# Fitting a nanobody to a dual specificity protein phosphatase

This mostly helical site on a dual specificity protein phosphatase mixes oily side chains with charged and polar ones. How can a nanobody cover the former while leaving the latter access to water or a partner? All structures and outcomes here come from computation, not experiment.

Target: MISVKPSSSFNRWAARSKATLQSLNITHILNAADGPYSINTGARYYKDLQVAYHGVEAFDDPSFDLSIFFYDAANFIHKALHTPGGKVFVHCAMGISRSASLVLAFLMIHENMTLVEALKMVNFHREICPNTGFLSQLRDLDIKLNEERKGVRESANKEP

Starting nanobody: QVQLAESGGGLVQAGGSLRLSCAASGRTSSITLQGWFRQAPGKERDFVAGILVGSGSPYYADSVKGRFTITRDNYKNTLYLQMDSLKPEDTAVYYCKGMFESSQNGRIYRVWGQGTLVTVSS

In silico complex, binder last:
């Protein structure tokens, strides 16, 4: 399981056990593999830990459109990390594709990283392997964000 | 391969400063990112700071932001961590970590240094 944030003190992954999550003072959980076929997940499963929970019903399939969840997931991570003492745990079944893609989206949207920079940063903490469809969707996000940053920079700052 | 060697650890009073160095040797041209982690007794290894080799963009854990500065001398292949306003909570073994991409097979490799002890007395 991965939780990665360049501007945060929380940079470790942990097993899904409740005891491990408590010992790490996890306050927020983002589950990228939430759904009716998942067990030991969901808000009720973690209710006794006093944690905020956000579930994303995503499949690790190149044809699955994960991009529809990018901003909601990124905003959840962002809010968690700006809560006093906030630590977020992001996971899916294997932790290398779905959850990694949502962490990459967060870094790109809220930490102003390019996709290449985000990939390097997350791989620095842990090996990840987003599927080819998710990588394509992240490239589209990268292009969109780069164009948005160009517009803001040109209108707000005189110096590049 | 690549080898990393930390130096500069020691004993310092709270409020003091210390500078850590991490010298990289071997095939260092493949380094894409380097950083510092620390491990306090009985704790897991925590991220402290990282720097992207290409852009030079630094990243910090919240607990050290504004107090620590990461820099890299690309010619000497040496990573630095300037630690100011040190607190007893900063007491830990500090590890240098590097990430490298092989041009032959595209694989990403991660290497740790041996660690250097920093003790901050109250």
């Amino acid at each position: 399981m991965i939780s990665v944030k360049p501007s945060s003190s929380f940079n470790r992954w942990a097993a899904r056990s409740k005891a491990t999550l408590q010992s790490l003072n996890i306050t927020h959980i983002l589950n990228a593999a939430d759904g009716p076929y998942s067990i030991n997940t969901g808000a009720r499963y973690y209710k006794d830990l006093q944690v905020a929970y956000h579930g994303v019903e995503a499949f690790d399939d190149p044809s699955f459109d994960l991009s529809i969840f990018f901003y909601d997931a990124a905003n959840f991570i962002h809010k968690a990390l700006h809560t006093p003492g906030g630590k977020v745990f992001v996971h899916c079944a294997m932790g290398i594709s779905r959850s990694a893609s949502l962490v990459l989206a967060f870094l790109m949207i809220h930490e102003n990283m390019t996709l290449v920079e985000a990939l390097k940063m997350v791989n620095f903490h842990r090996e990840i392997c987003p599927n080819t469809g998710f990588l394509s969707q992240l490239r589209d996000l990268d292009i969109k964000l780069n164009e948005e940053r160009k517009g803001v920079r040109e209108s707000a700052n005189k110096e590049p | 391969q690549v080898q990393l060697a930390e130096s500069g650890g020691g004993l310092v009073q709270a409020g003091g400063s210390l500078r850590l160095s991490c010298a990289a040797s071997g095939r260092t041209s493949s380094i894409t990112l380097q950083g510092w982690f620390r491990q306090a007794p009985g704790k897991e290894r925590d991220f402290v700071a990282g720097i992207l080799v290409g852009s030079g963009s630094p990243y910090y854990a919240d607990s050290v932001k504004g107090r620590f500065t990461i820099t890299r001398d690309n010619y000497k292949n040496t990573l630095y961590l300037q630690m100011d306003s040190l607190k007893p909570e900063d007491t830990a073994v500090y590890y240098c970590k590097g990430m490298f991409e092989s041009s032959q097979n595209g694989r990403i490799y991660r290497v740790w240094g041996q660690g250097t002890l920093v003790t901050v007395s109250s």

Numbering runs sequentially along each chain, not by an antibody scheme. Below, residues numbered 113 or higher are the target's; others are the binder's unless stated. The starting design is the current lead until a mutant outranks it.

## Ser55Thr/Gly98Asp

Ser55 in CDR2 grazes Glu117, and Gly98 in CDR3 grazes Phe124. What comes of adding a methyl group and an acid, respectively?

The mutant ranks lower, with no reliable placement on the target. Aspartate may fit poorly near an aromatic ring, though threonine could share the blame.

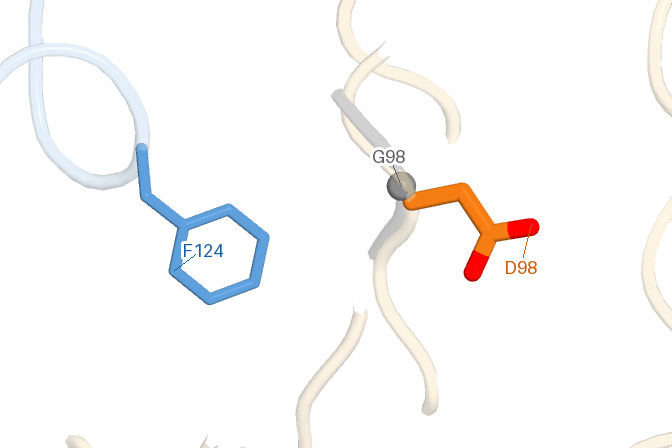
Gly98Asp beside target Phe124, with the old side chain gray, the new orange and target residues blue. The close-ups each come from a single predicted structure, whose polar contacts are dashed; a bond that most other predictions lack is treated as absent in the text.

## Thr32Ser/Gly98Phe

Thr32 in CDR1 lightly brushes Lys120. What if it shrinks while Gly98, at the edge of Phe124, gains a ring?

This pair ranks lower and yields no dependable pose. Both replacements for Gly98 add bulk, so space there may be tight, but neither is tested alone.

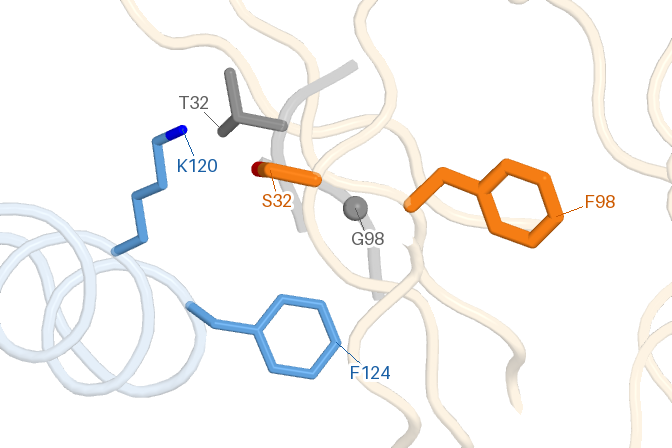
Thr32Ser/Gly98Phe with target Lys120 and Phe124.

## Leu33Lys/Arg110Lys

Leu33 in CDR1 rests against Lys120, Met121 and Phe124. Arg110 in CDR3 hydrogen-bonds to Asn123's backbone and side chain and touches Glu127. Can lysine serve in both places?

The design ranks far lower, and its pose is unresolved. Lysine probably buries a charge at 33 and cannot reproduce arginine's spread of hydrogen bonds at 110.

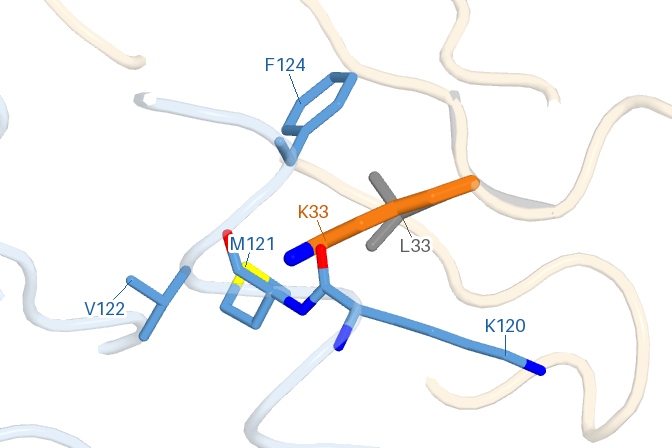
Leu33Lys overlaid on the earlier pose, near target Lys120, Met121 and Phe124.

## Thr32Tyr/Arg110Tyr

Thr32 hardly reaches Lys120, whereas Arg110 engages Asn123 and Glu127. How do two tyrosines compare?

They rank far lower, leaving no convincing pose. Losing arginine's charge and multiple hydrogen-bond donors is a plausible cause, although the ring at 32 may contribute.

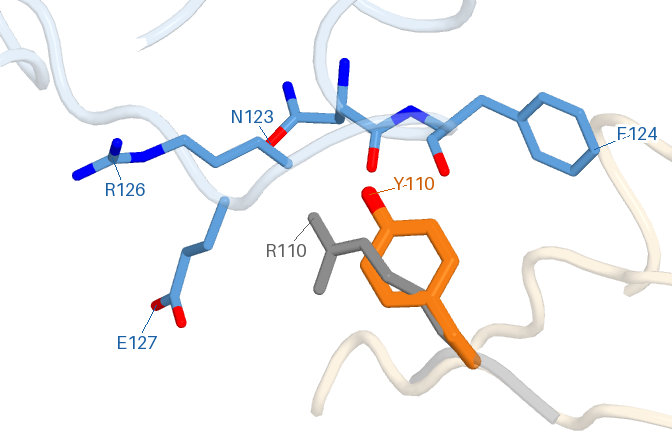
Arg110Tyr overlaid on the earlier pose, near target Asn123 and Glu127.

## Leu33Phe/Gly54Asp

Leu33 lies against Lys120, Met121 and Phe124, while Gly54 in CDR2 has no steady partner. What do a ring and a carboxylate do here?

The mutant ranks higher and becomes the current lead. Phe33 keeps all three neighbors, and Asp54 forms a salt bridge with Lys120. Broader nonpolar packing and charge pairing may both help.

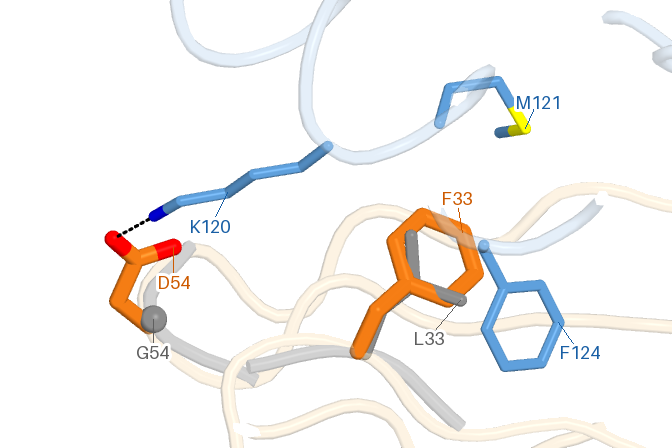
Leu33Phe/Gly54Asp with target Lys120, Met121 and Phe124.

## Phe33Tyr/Gly35Leu

Phe33 covers Lys120, Met121 and Phe124, and Gly35 in CDR1 just reaches Phe124. Is there room for a hydroxyl on the first and a side chain on the second?

The result ranks far lower, without a trustworthy pose. Leucine may take up space that Phe124 needs, and the hydroxyl may be costly to bury.

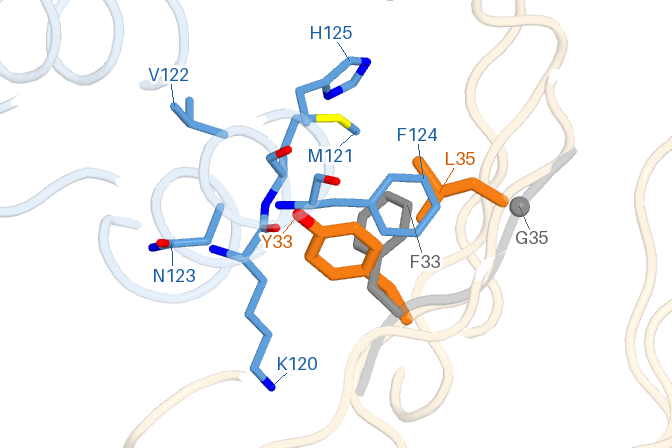
Phe33Tyr/Gly35Leu overlaid on the earlier pose, near target Lys120, Met121 and Phe124.

## Gly35Ile/Leu52Asp

Gly35 skims Phe124, and Leu52 in CDR2 leans on Glu117 and Lys120. What follows from a branched side chain at 35 and an acid at 52?

This combination ranks far lower and cannot be placed reliably. Crowding at 35 would fit both swaps tried there; Asp52 may also repel Glu117.

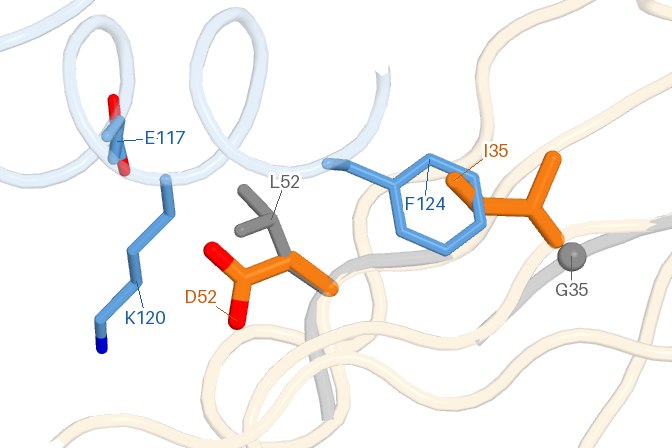
Gly35Ile/Leu52Asp overlaid on the earlier pose, near target Glu117, Lys120 and Phe124.

## Tyr59Ile/Arg110His

Tyr59 in CDR2 touches the target's Val4, Met113 and Met121, while Arg110 meets Asn123 and Glu127. Can isoleucine and histidine take over?

The mutant ranks far lower, with its position uncertain. Histidine, shorter and mostly neutral, probably misses arginine's hydrogen bonds, and isoleucine may cover the methionines less well.

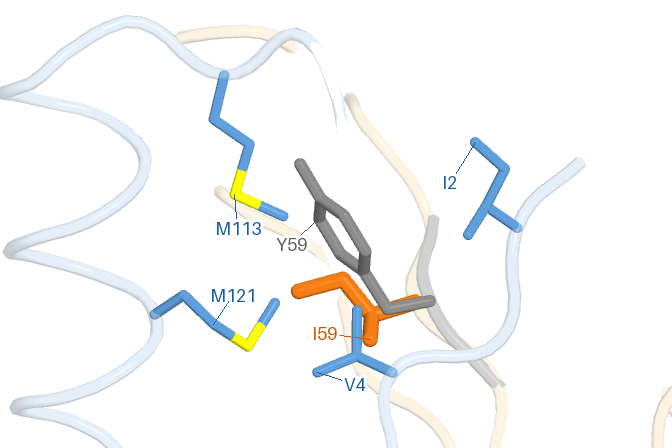
Tyr59Ile overlaid on the earlier pose, near target Val4, Met113 and Met121.

## Phe33Tyr/Ile108Val

Phe33 sits on Lys120, Met121 and Phe124, and Ile108 in CDR3 on Asn123. What happens when one gains a hydroxyl and the other loses a carbon?

Together the swaps rank lower. Tyr33 keeps the same partners, but Val108 has no steady contact. Valine seems too short, though a penalty for the hydroxyl remains possible.

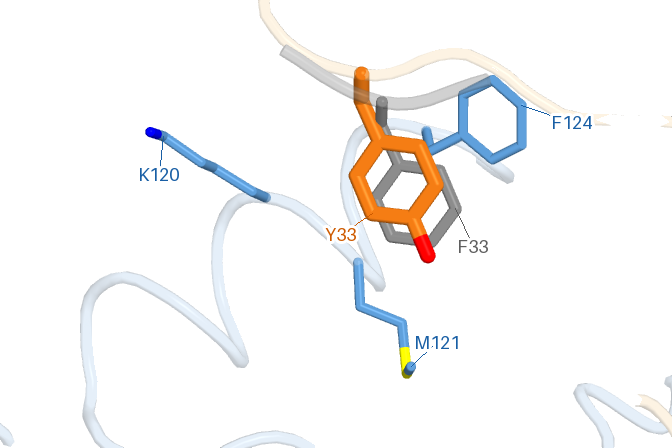
Phe33Tyr with target Lys120, Met121 and Phe124.

## Ser57Lys/Ile108Leu

Ser57 in CDR2 makes no lasting contact, and Ile108 touches Asn123. How does a new positive charge fare alongside a shifted branch point?

The mutant ranks higher, so both swaps join the current lead. Lys57 forms a salt bridge with Glu117, Leu108 stays against Asn123, and the unchanged Arg107 gains a salt bridge with Glu127. The charge pairs plausibly help, but neither swap is isolated.

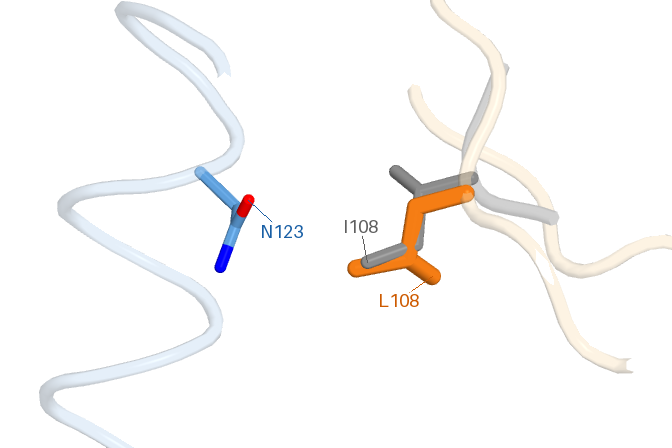
Ile108Leu with target Asn123.

## Lys97Tyr/Arg110Thr

Lys97 in CDR3 lies against Phe124 and hydrogen-bonds to its backbone; Arg110 bonds to Asn123 and touches Glu127. Can hydroxyl-bearing residues substitute?

They rank far lower, and no clear pose emerges. Removing two long donors at once probably loosens the hold on the target's backbone.

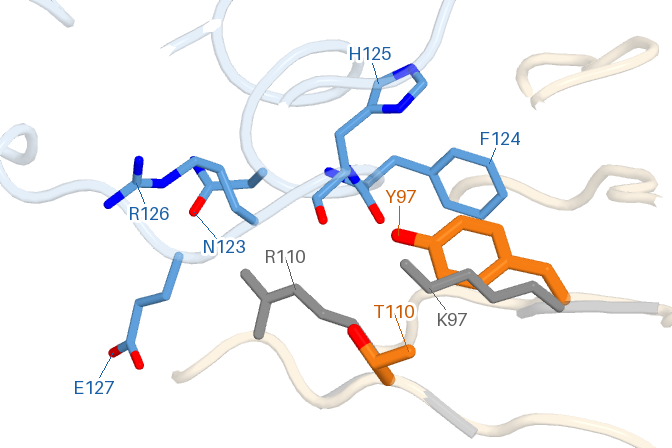
Lys97Tyr/Arg110Thr overlaid on the earlier pose, near target Asn123, Phe124 and Glu127.

## Phe33His/Leu108Phe

Phe33 spans Lys120, Met121 and Phe124, while Leu108 meets Asn123. What about a polar ring at 33 and a nonpolar one at 108?

The design ranks lower. Phe108 reaches both Asn123 and Lys120, but His33 loses Lys120, framework Phe47 loses Phe124, and Leu52 loses Glu117 and Lys120. The lost packing apparently outweighs the gain.

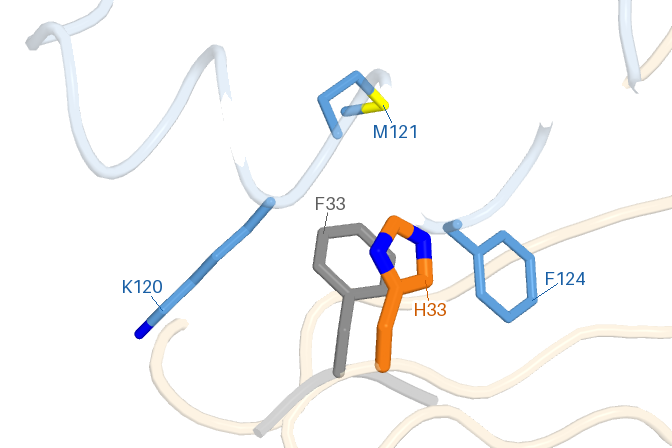
Phe33His with target Lys120, Met121 and Phe124.

## Asp54Tyr/Arg110Thr

Asp54 pairs with Lys120, and Arg110 contacts Asn123 and Glu127. What if both become neutral?

The mutant ranks far lower, lacking a credible pose. Every mutant that replaces Arg110 shares this fate, which suggests that arginine matters, although losing Asp54's salt bridge may add to the cost.

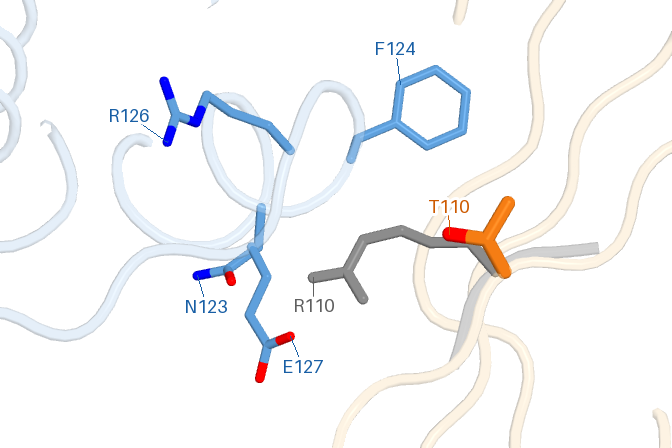
Arg110Thr overlaid on the earlier pose, near target Asn123 and Glu127.

## Tyr59Ile/Lys97Gln

Tyr59 covers Met113 and Met121, and Lys97 holds Phe124. Where do isoleucine and glutamine leave the design?

It ranks about the same, and the current lead stays. The pose differs, however: Ile59 rests on the target's Thr27 and Gly85, and Gln97 grazes the target's Pro84. The tie therefore says little about whether the original site tolerates these swaps.

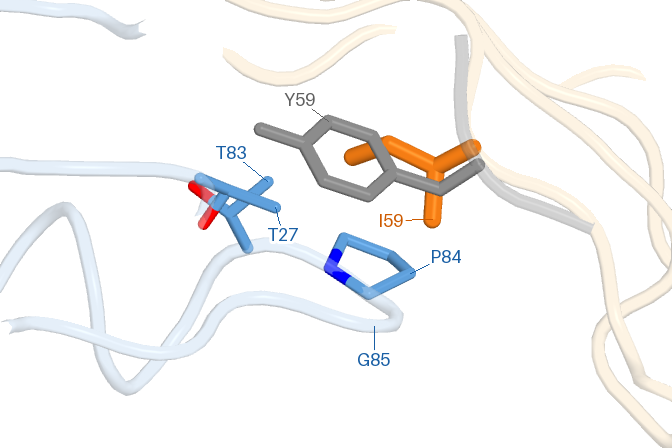
Tyr59Ile near target Thr27, Pro84 and Gly85, with the old binder overlaid on the new pose.

## Phe33Leu/Leu108Glu

Phe33 contacts Lys120, Met121 and Phe124, and Leu108 contacts Asn123. What does restoring leucine at 33 do alongside an acid at 108?

This pairing ranks far lower. Leu33 misses Met121, Glu108 scarcely reaches Asn123, and Arg107's salt bridge with Glu127 disappears. Thinner packing and an added negative charge may both be responsible.

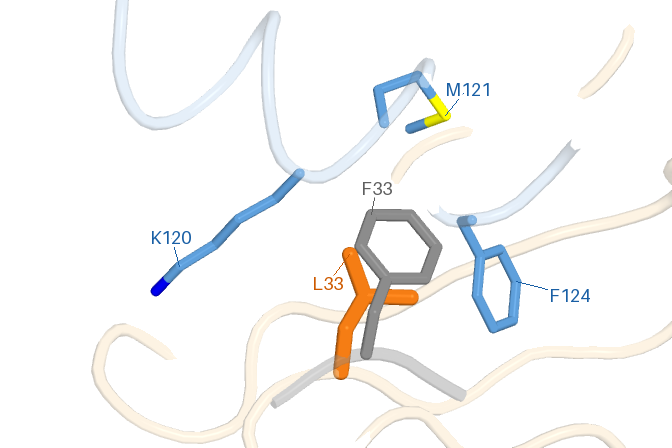
Phe33Leu with target Lys120, Met121 and Phe124.

## Thr32Leu/Met99Leu

Thr32 only brushes Lys120, while Met99 in CDR3 nestles against Lys120, Asn123 and Phe124. How does leucine do at both?

The mutant ranks higher and becomes the current lead. Leu32 now presses against Lys120, and Leu99 retains methionine's partners. Lys97 gains a hydrogen bond to His125's backbone, while Arg107 loses its salt bridge. Better coverage of Lys120's hydrocarbon stem may explain part of the gain.

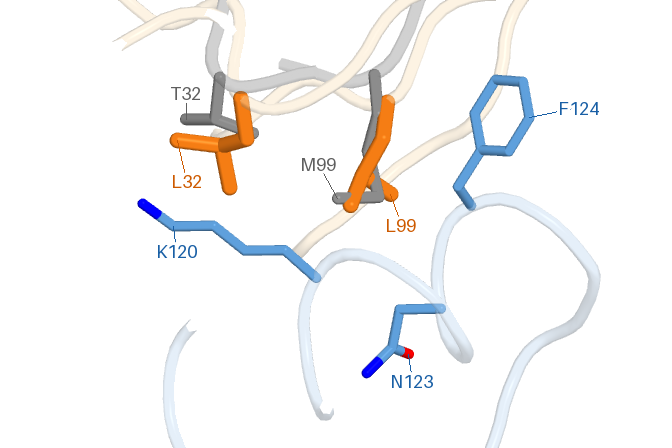
Thr32Leu/Met99Leu with target Lys120, Asn123 and Phe124.

## Thr32Leu/Leu33Phe/Gly54Asp/Ser57Lys/Met99Leu/Ile108Leu

The best design overall carries these swaps and ranks far higher than the start, with moderate confidence in its predicted interface.

Final nanobody: QVQLAESGGGLVQAGGSLRLSCAASGRTSSILFQGWFRQAPGKERDFVAGILVDSGKPYYADSVKGRFTITRDNYKNTLYLQMDSLKPEDTAVYYCKGLFESSQNGRLYRVWGQGTLVTVSS

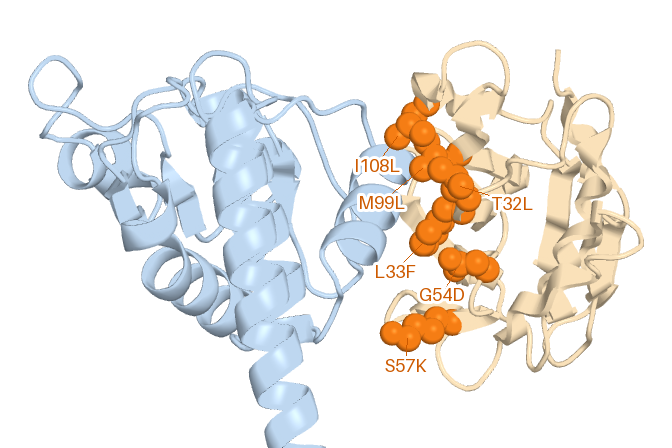
The final complex, with target pale blue, binder pale orange and side chains changed from the start as orange spheres.

So what does this target want? The predictions favor nonpolar cover for Lys120's stem, Met121 and Phe124, built from Phe33, Leu32, Leu52 and Leu99. Framework Phe37 and Phe47 meet Phe124 and His125, Tyr59 covers Met113 and Met121, and Leu108 reaches Asn123.

Around this core, they favor an acid at 54 for Lys120, a base at 57 for Glu117, and the long donors Lys97 and Arg110 for the backbone from Asn123 to His125.

They disfavor replacing Arg110, enlarging Gly35 or Gly98, making position 33 polar, shortening 108, or putting acids at 52 or 108. Because the swaps come in pairs, each single-position preference remains an inference.